Target, the IIB subunit of a lactose/cellobiose-specific phosphotransferase system from Clostridium: MKIVLVCLNGMSTGDLVNKMNKISIEKNLDLDITGVGYTDIVKEIDGASVILLGPQVKHYIRKVREMAEPKEIPVQIIDHITYGMRNADKVIDLALNIAKK

Starting antibody Fv: VH: QVQLQESGAELMKPGASVKLSCKTSGYDISTAAMEWLKQRPGHGLEWVGEILALFGLIKYNEKFKGRATFTADTSSNMAYMQLSSLTTEDSAIYYCARETDEGFDDFAYWGQGTSVTVSS VL: DIVMTQSPSSLSVSAGEKVTLSCKSSQSLYHEDEESEVLAWYQQKPGQAPKLLIYGASTQASGVPDRFTGSGSGTDFTLTISSVQAEDLAVYYCQNAYEYPTTFGAGTKLELK

Computed backbone of the complex, before any changes:
Amino acid sequence: MKIVLVCLNGMSTGDLVNKMNKISIEKNLDLDITGVGYTDIVKEIDGASVILLGPQVKHYIRKVREMAEPKEIPVQIIDHITYGMRNADKVIDLALNIAKK
Amino acid sequence: QVQLQESGAELMKPGASVKLSCKTSGYDISTAAMEWLKQRPGHGLEWVGEILALFGLIKYNEKFKGRATFTADTSSNMAYMQLSSLTTEDSAIYYCARETDEGFDDFAYWGQGTSVTVSS
Amino acid sequence: DIVMTQSPSSLSVSAGEKVTLSCKSSQSLYHEDEESEVLAWYQQKPGQAPKLLIYGASTQASGVPDRFTGSGSGTDFTLTISSVQAEDLAVYYCQNAYEYPTTFGAGTKLELK
Repeated sequence: MKIVLVCLNGMSTGDLVNKMNKISIEKNLDLDITGVGYTDIVKEIDGASVILLGPQVKHYIRKVREMAEPKEIPVQIIDHITYGMRNADKVIDLALNIAKK
Repeated sequence: QVQLQESGAELMKPGASVKLSCKTSGYDISTAAMEWLKQRPGHGLEWVGEILALFGLIKYNEKFKGRATFTADTSSNMAYMQLSSLTTEDSAIYYCARETDEGFDDFAYWGQGTSVTVSS
Repeated sequence: DIVMTQSPSSLSVSAGEKVTLSCKSSQSLYHEDEESEVLAWYQQKPGQAPKLLIYGASTQASGVPDRFTGSGSGTDFTLTISSVQAEDLAVYYCQNAYEYPTTFGAGTKLELK
């Protein structure tokens, strides 16, 4: 299952992505977690099961959904508290709840 | 710094087509939506539509569908709007504008406007 | 399409006065994903392009003087100028930034006595 995390420039997702990868291994979830900047989404969209937007890029949700809708990829915003705390467990739960089945 | 520079005033006949240009600097034109707007005295601002090359998205206001065409040349940072089948109701100032990096579909950067006059 | 209704159509005031401009939308502009009303205000001075003043109903755009304040919710919105100055002579527009097509009010013209 491929999860694409989007932030303003890609660098701010690194800590969260590392924590999610660690949980994926520990819990044997077989997740492919990739962090990207907004302008690089199209490079990672192939094979994605879900796109999650950080709060800094939430205002792009309409355009991202328009791009992702023909591919049937759900798009959701990570709430400010979950993202700020780097709460990787909650982000994984969000992704699994909305992922393309 | 983001700048938008529009083409010069146009004097047109009814039934003709006009192609307006918007030259950008200070950013990659493909990464932010370019908006086109019409302003007539007494009618305020009308949104003509937008182009976002990053996602291959083009949207037209239904009032202009079939007459307006947007293109962008990302190698030269040029956006274009062509408007066909002109009438006197098309006499207006036309703006190019760039979407914000912060808000939701609001327009943070504007060109100076291009005056189009359609008269017989 | 969302209809944006502005009032008054024009307004004449003295420098230093407080001014309140009204904008009403034909439907709610509240966007659940943004958790805010997606409405913008623009200032257009004579011979110039519009300038973004307020977005998200109440957030000042960069470089906008503190005297400009946006407020409101749902369908009823207000732009307040706390102490009008000579350079505030302009037409003010509100914008539905909620859905396509984005639409504008007819504007309020501010004149100084």

The site centers on the target's helical stretch from Lys58 to Met67, with Tyr38, Thr39, Ile41, Val42 and Ile77 nearby. Numbering runs sequentially along each chain. Antibody residues are marked heavy or light, and unmarked residues are the target's. All structures and binding effects here are computed predictions, not laboratory measurements.

## Variant 1

Problem: Heavy Leu57 rests against Glu66. What does heavy L57K do?

Solution: The mutation is computed to be unfavorable. The lysine hydrogen-bonds to Glu66's backbone but forms no salt bridge, which probably fails to repay the lost leucine packing.

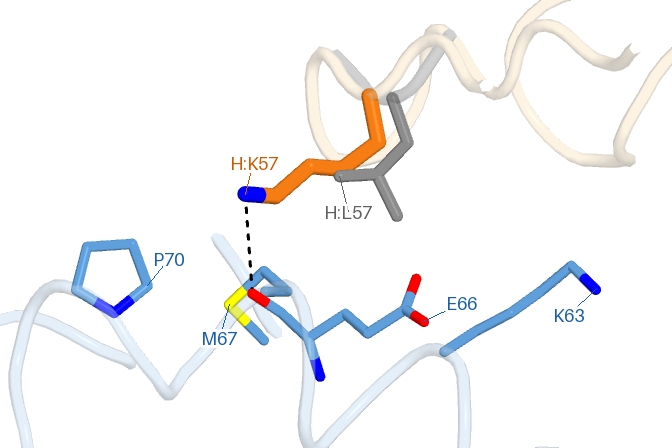
Heavy L57K near Lys63, Glu66 and Met67, with the old side chain gray, the new one orange and target residues blue. Here and below, any dashes link polar atoms that lie close in one sampled model; some don't hold up in repeat predictions, and the text doesn't count them.

## Variant 2

Problem: Heavy Leu54 contacts Tyr38 and Thr39, heavy Asp101 has a backbone hydrogen bond with His59, and light Tyr100 touches Arg62. How does heavy L54H + heavy D101T + light Y100R fare?

Solution: It is computed to be strongly unfavorable. No reliable pose emerges, so contacts cannot explain why, though adding arginine near Arg62 could cause repulsion.

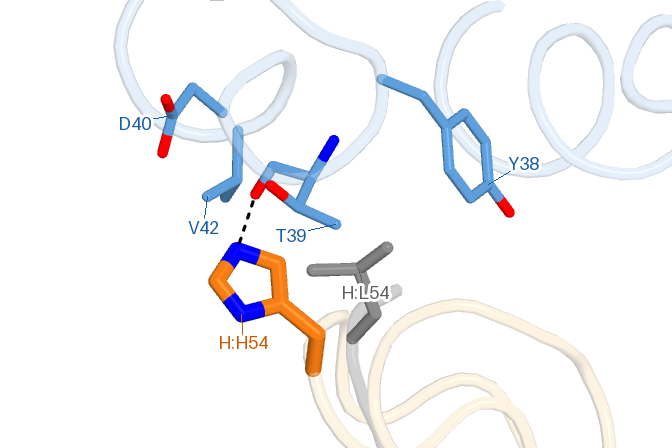
Heavy L54H beside Tyr38, Thr39 and Val42.

## Variant 3

Problem: Heavy Leu52 leans on Lys63, and heavy Asp101 bonds with His59. What follows from heavy L52I + heavy D101E?

Solution: Though conservative, the pair is computed to be very unfavorable, and the binding mode is uncertain. Altered branching or extra length may spoil a close fit.

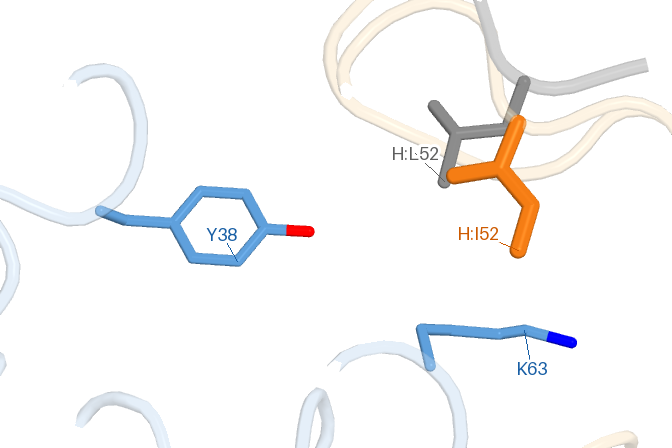
Heavy L52I beside Tyr38 and Lys63.

## Variant 4

Problem: Light Glu99 only grazes Arg62. Does light E99D matter?

Solution: The computed effect is neutral, and the starting design stays. Aspartate keeps the charge and the marginal contact, so little seems to depend on length here.

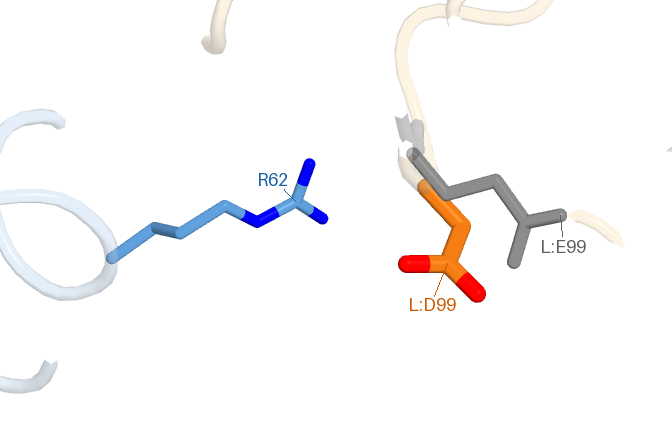
Light E99D near Arg62.

## Variant 5

Problem: Heavy Thr31 touches Thr39, heavy Leu52 touches Lys63, heavy Lys59 pairs with Glu66, and light Tyr100 meets Arg62. What about heavy T31S + heavy L52N + heavy K59R + light Y100L?

Solution: This set is computed to be highly unfavorable, with no dependable pose. Three side chains lose nonpolar surface, a possible cause, but none can be singled out.

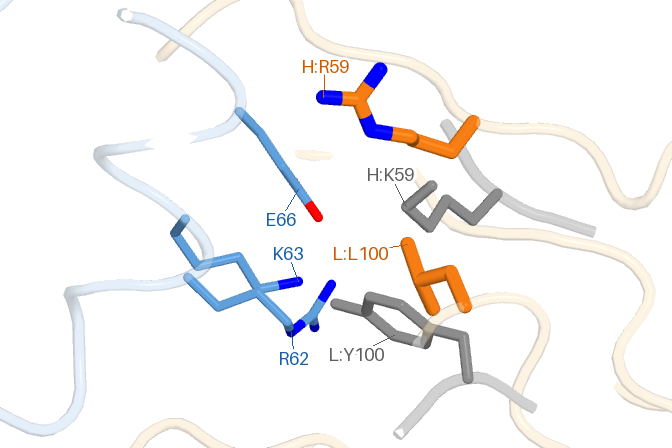
Heavy K59R and light Y100L around Arg62, Lys63 and Glu66.

## Variant 6

Problem: Heavy Leu52 lies against Lys63. What happens with heavy L52F?

Solution: The swap is computed to be unfavorable. Phenylalanine keeps Lys63 and also reaches Tyr60, so added contact is no guarantee of improvement. The rigid ring may fit less comfortably than leucine.

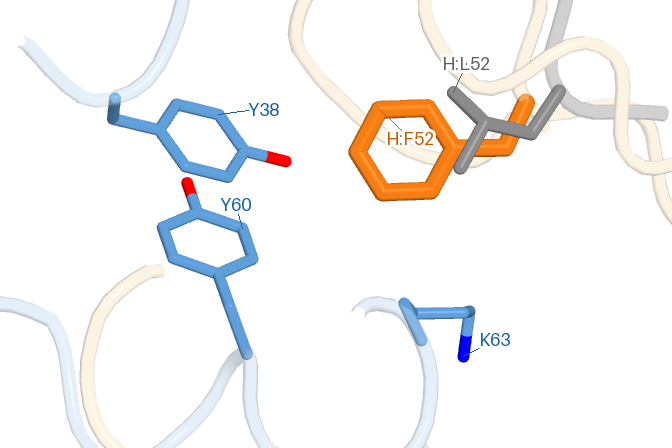
Heavy L52F among Tyr38, Tyr60 and Lys63.

## Variant 7

Problem: Heavy Leu54 covers Tyr38 and Thr39, heavy Asp105 forms salt bridges with Arg62 and Lys63, and light Tyr100 contacts Arg62. How does heavy L54F + heavy D105G + light Y100E compare?

Solution: It is computed to be sharply unfavorable, and its placement is unresolved. Removing the aspartate that pairs with two positive charges is a plausible but unisolated cause.

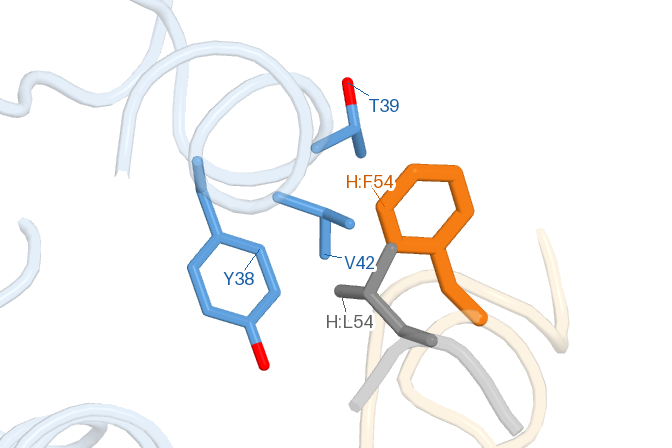
Heavy L54F beside Tyr38, Thr39 and Val42.

## Variant 8

Problem: Heavy Phe55 contacts Tyr38, Ile41, Val42, Lys63, Val64 and Met67. Heavy Phe104 lies on His59 and Arg62, while light Ser36 has no consistent contact. What does heavy F55L + heavy F104R + light S36E do?

Solution: The combination is computed to be favorable and becomes the best design so far. Heavy Leu55 retains Lys63, Val64 and Met67. Heavy Arg104 and light Glu34 hydrogen-bond to His59, light Glu36 rests against it, and heavy Asp101's backbone bond moves to Tyr60. This polar network may explain the gain, though the mutations share the credit.

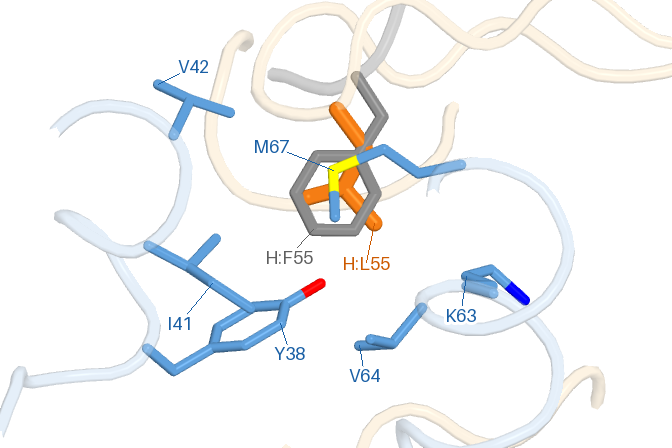
Heavy F55L near Tyr38, Val42, Lys63, Val64 and Met67.

## Variant 9

Problem: Heavy Ala33 grazes Lys63, heavy Leu57 contacts Lys63 and Glu66, and heavy Glu102 brushes His59 and Tyr60. Light Glu34 engages Lys58, His59, Ile61 and Arg62. What comes of heavy A33Q + heavy L57Y + heavy E102S + light E34T?

Solution: The result is computed to be strongly unfavorable, without a trustworthy pose. One suspect is light Thr34, which cannot reproduce glutamate's salt bridge with Arg62.

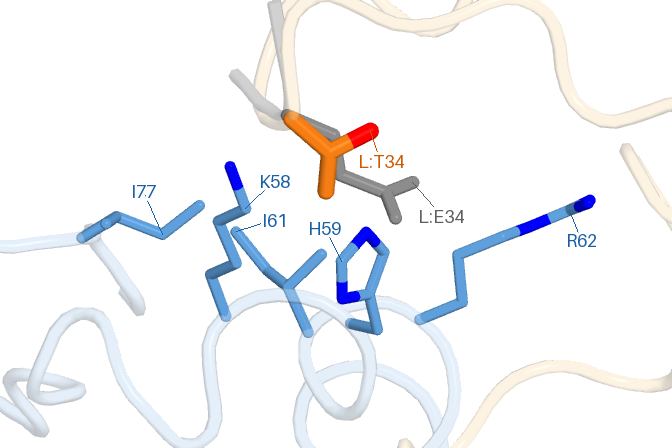
Light E34T near Lys58, His59, Ile61 and Arg62.

## Variant 10

Problem: Heavy Glu99 forms a salt bridge with Lys63. What is the effect of heavy E99Q?

Solution: It is computed to be favorable and is carried forward. Glutamine hardly contacts Lys63, which gains a hydrogen bond from light Tyr100. With heavy Glu50 and heavy Asp105 already near that lysine, a third acid may have cost more to bury than it returned.

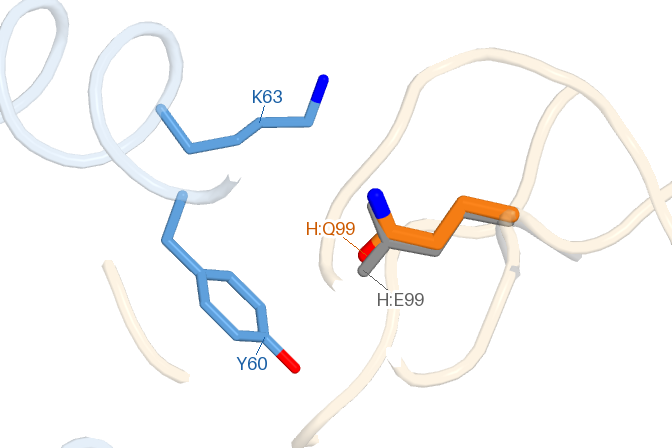
Heavy E99Q near Tyr60 and Lys63.

## Variant 11

Problem: Light Asp33 touches Ile61 and pairs with Arg65. What does light D33E change?

Solution: The mutation is computed to be neutral and is not kept. The Ile61 contact goes but the salt bridge survives, suggesting that either acid serves.

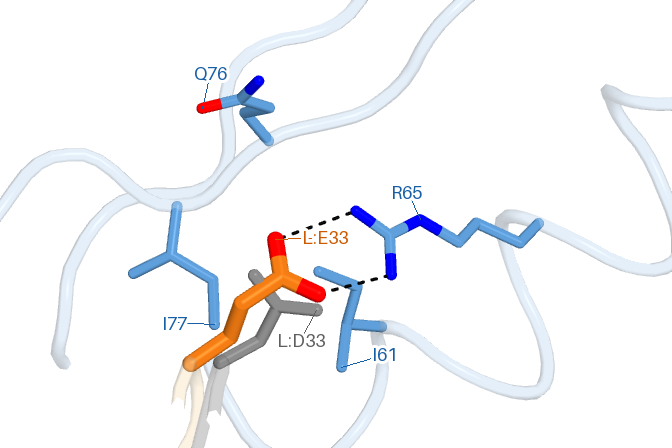
Light D33E near Ile61, Arg65 and Ile77.

## Variant 12

Problem: Heavy Ala53 and light Val38 lack stable target contacts, heavy Glu102 skims His59 and Tyr60, and light Asp33 meets Ile61 and Arg65. How does heavy A53L + heavy E102D + light D33E + light V38L fare?

Solution: Computed to be favorable, all four join the best design so far. Light Leu38 and light His31 now press on Arg62, while the heavy mutations add no contacts. Since light D33E alone was neutral, better packing around Arg62 is a reasonable guess.

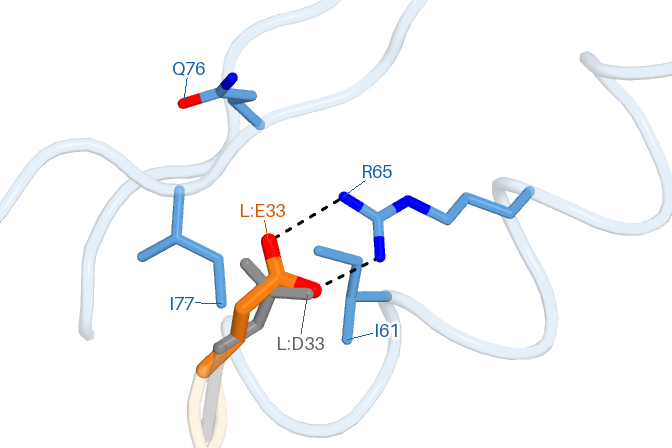
Light D33E with Ile61, Arg65 and Ile77.

## Variant 13

Problem: Heavy Ala33 grazes Lys63, which heavy Leu52, Leu55 and Leu57 all contact. The last two also touch Met67, and heavy Leu57 reaches Glu66. What about heavy A33L + heavy L52M + heavy L55E + heavy L57P?

Solution: These are computed to be very unfavorable. Heavy Leu33 meets Lys63, and heavy Met52 shifts to Tyr38 and Thr39, which heavy Leu54 loses. Heavy Glu55 only brushes Val42, and heavy Pro57 holds no contact. Charge and proline together probably disrupt the loop's hydrophobic face.

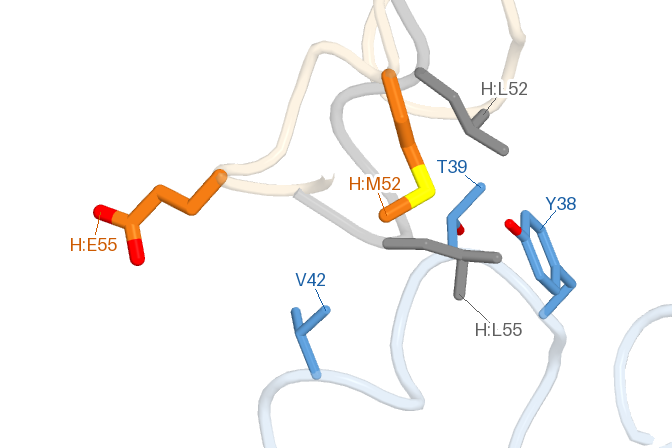
Heavy L55E and heavy L52M near Tyr38, Thr39 and Val42, with the old binder laid onto the new pose.

## Variant 14

Problem: Heavy Phe107 has no lasting target contact, while light Tyr100 hydrogen-bonds to Lys63 and touches Glu66. What does heavy F107I + light Y100T do?

Solution: The pair is computed to be favorable and is kept. Neither new residue steadily touches the target. Heavy Gln99 now hydrogen-bonds to Lys63, heavy Glu50 loses its salt bridge there, and heavy Leu55 reaches Tyr38. The smaller side chains may let their neighbors settle better.

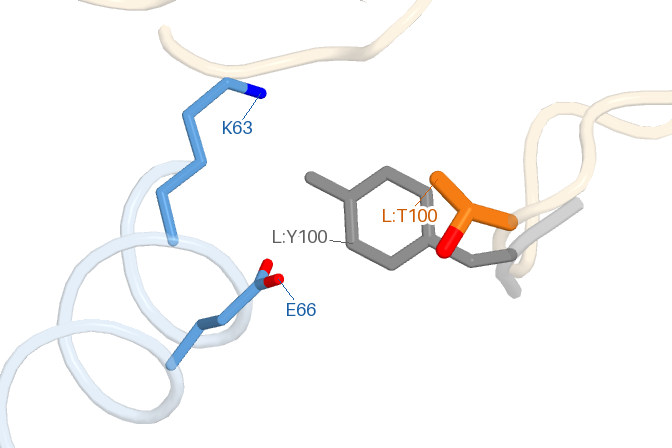
Light Y100T near Lys63 and Glu66.

## Variant 15

Problem: Heavy Leu55 sits against Tyr38, Lys63 and Met67. How does heavy L55R compare?

Solution: It is computed to be strongly unfavorable and is dropped. Arginine contacts Val42 and Met67, while heavy Leu52 loses Lys63 and heavy Leu54 loses Tyr38. This largely nonpolar patch appears to reject charge, consistent with the earlier glutamate.

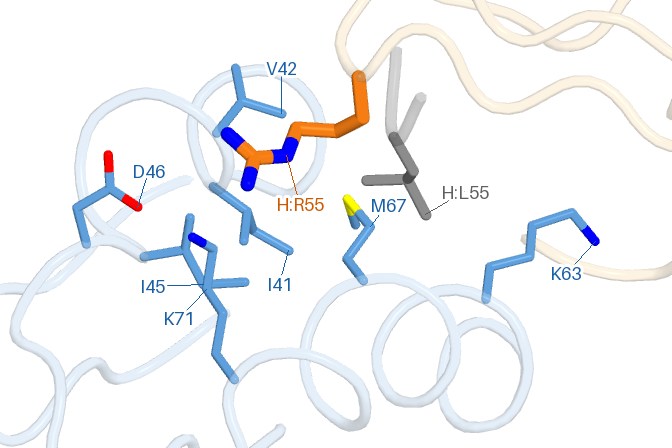
Heavy L55R near Val42, Lys63 and Met67.

## What the target wants

Variant 14 is the best overall, with a confidently modelled interface and predicted binding far better than the start's: VH: QVQLQESGAELMKPGASVKLSCKTSGYDISTAAMEWLKQRPGHGLEWVGEILLLLGLIKYNEKFKGRATFTADTSSNMAYMQLSSLTTEDSAIYYCARQTDDGRDDIAYWGQGTSVTVSS VL: DIVMTQSPSSLSVSAGEKVTLSCKSSQSLYHEEEEEELLAWYQQKPGQAPKLLIYGASTQASGVPDRFTGSGSGTDFTLTISSVQAEDLAVYYCQNAYETPTTFGAGTKLELK

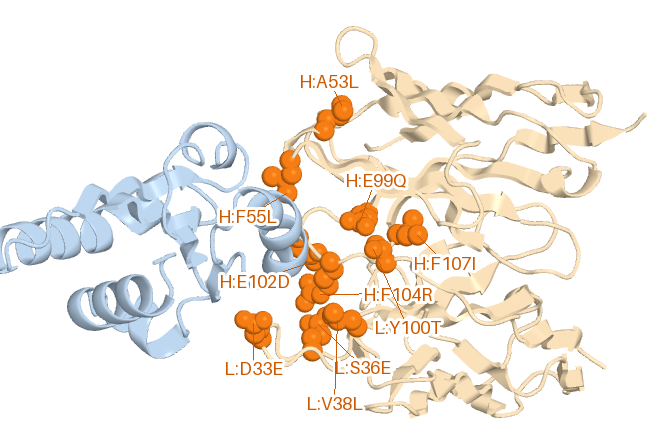
The final complex, with the target pale blue, the binder pale orange and side chains that differ from the start as orange spheres.

The predictions favor leucines at heavy 52, 54, 55 and 57, covering Tyr38, Thr39, Lys63, Glu66 and Met67. Beside them, heavy Lys59 pairs with Glu66.

The target's basic residues are met by acids: heavy Asp105 for Arg62 and Lys63, and light Glu33, Glu34 and Glu35 for Arg65, Arg62 and Lys58 respectively. At heavy 99, however, neutral glutamine is preferred. Heavy Arg104 and light Glu36 at His59, light Leu38 at Arg62, and the smaller heavy Ile107 and light Thr100 are supported only in combination.

The predictions argue against charge at heavy 55, lysine at heavy 57 and phenylalanine at heavy 52. Less directly, they discourage removing the acids at heavy 105 and light 34.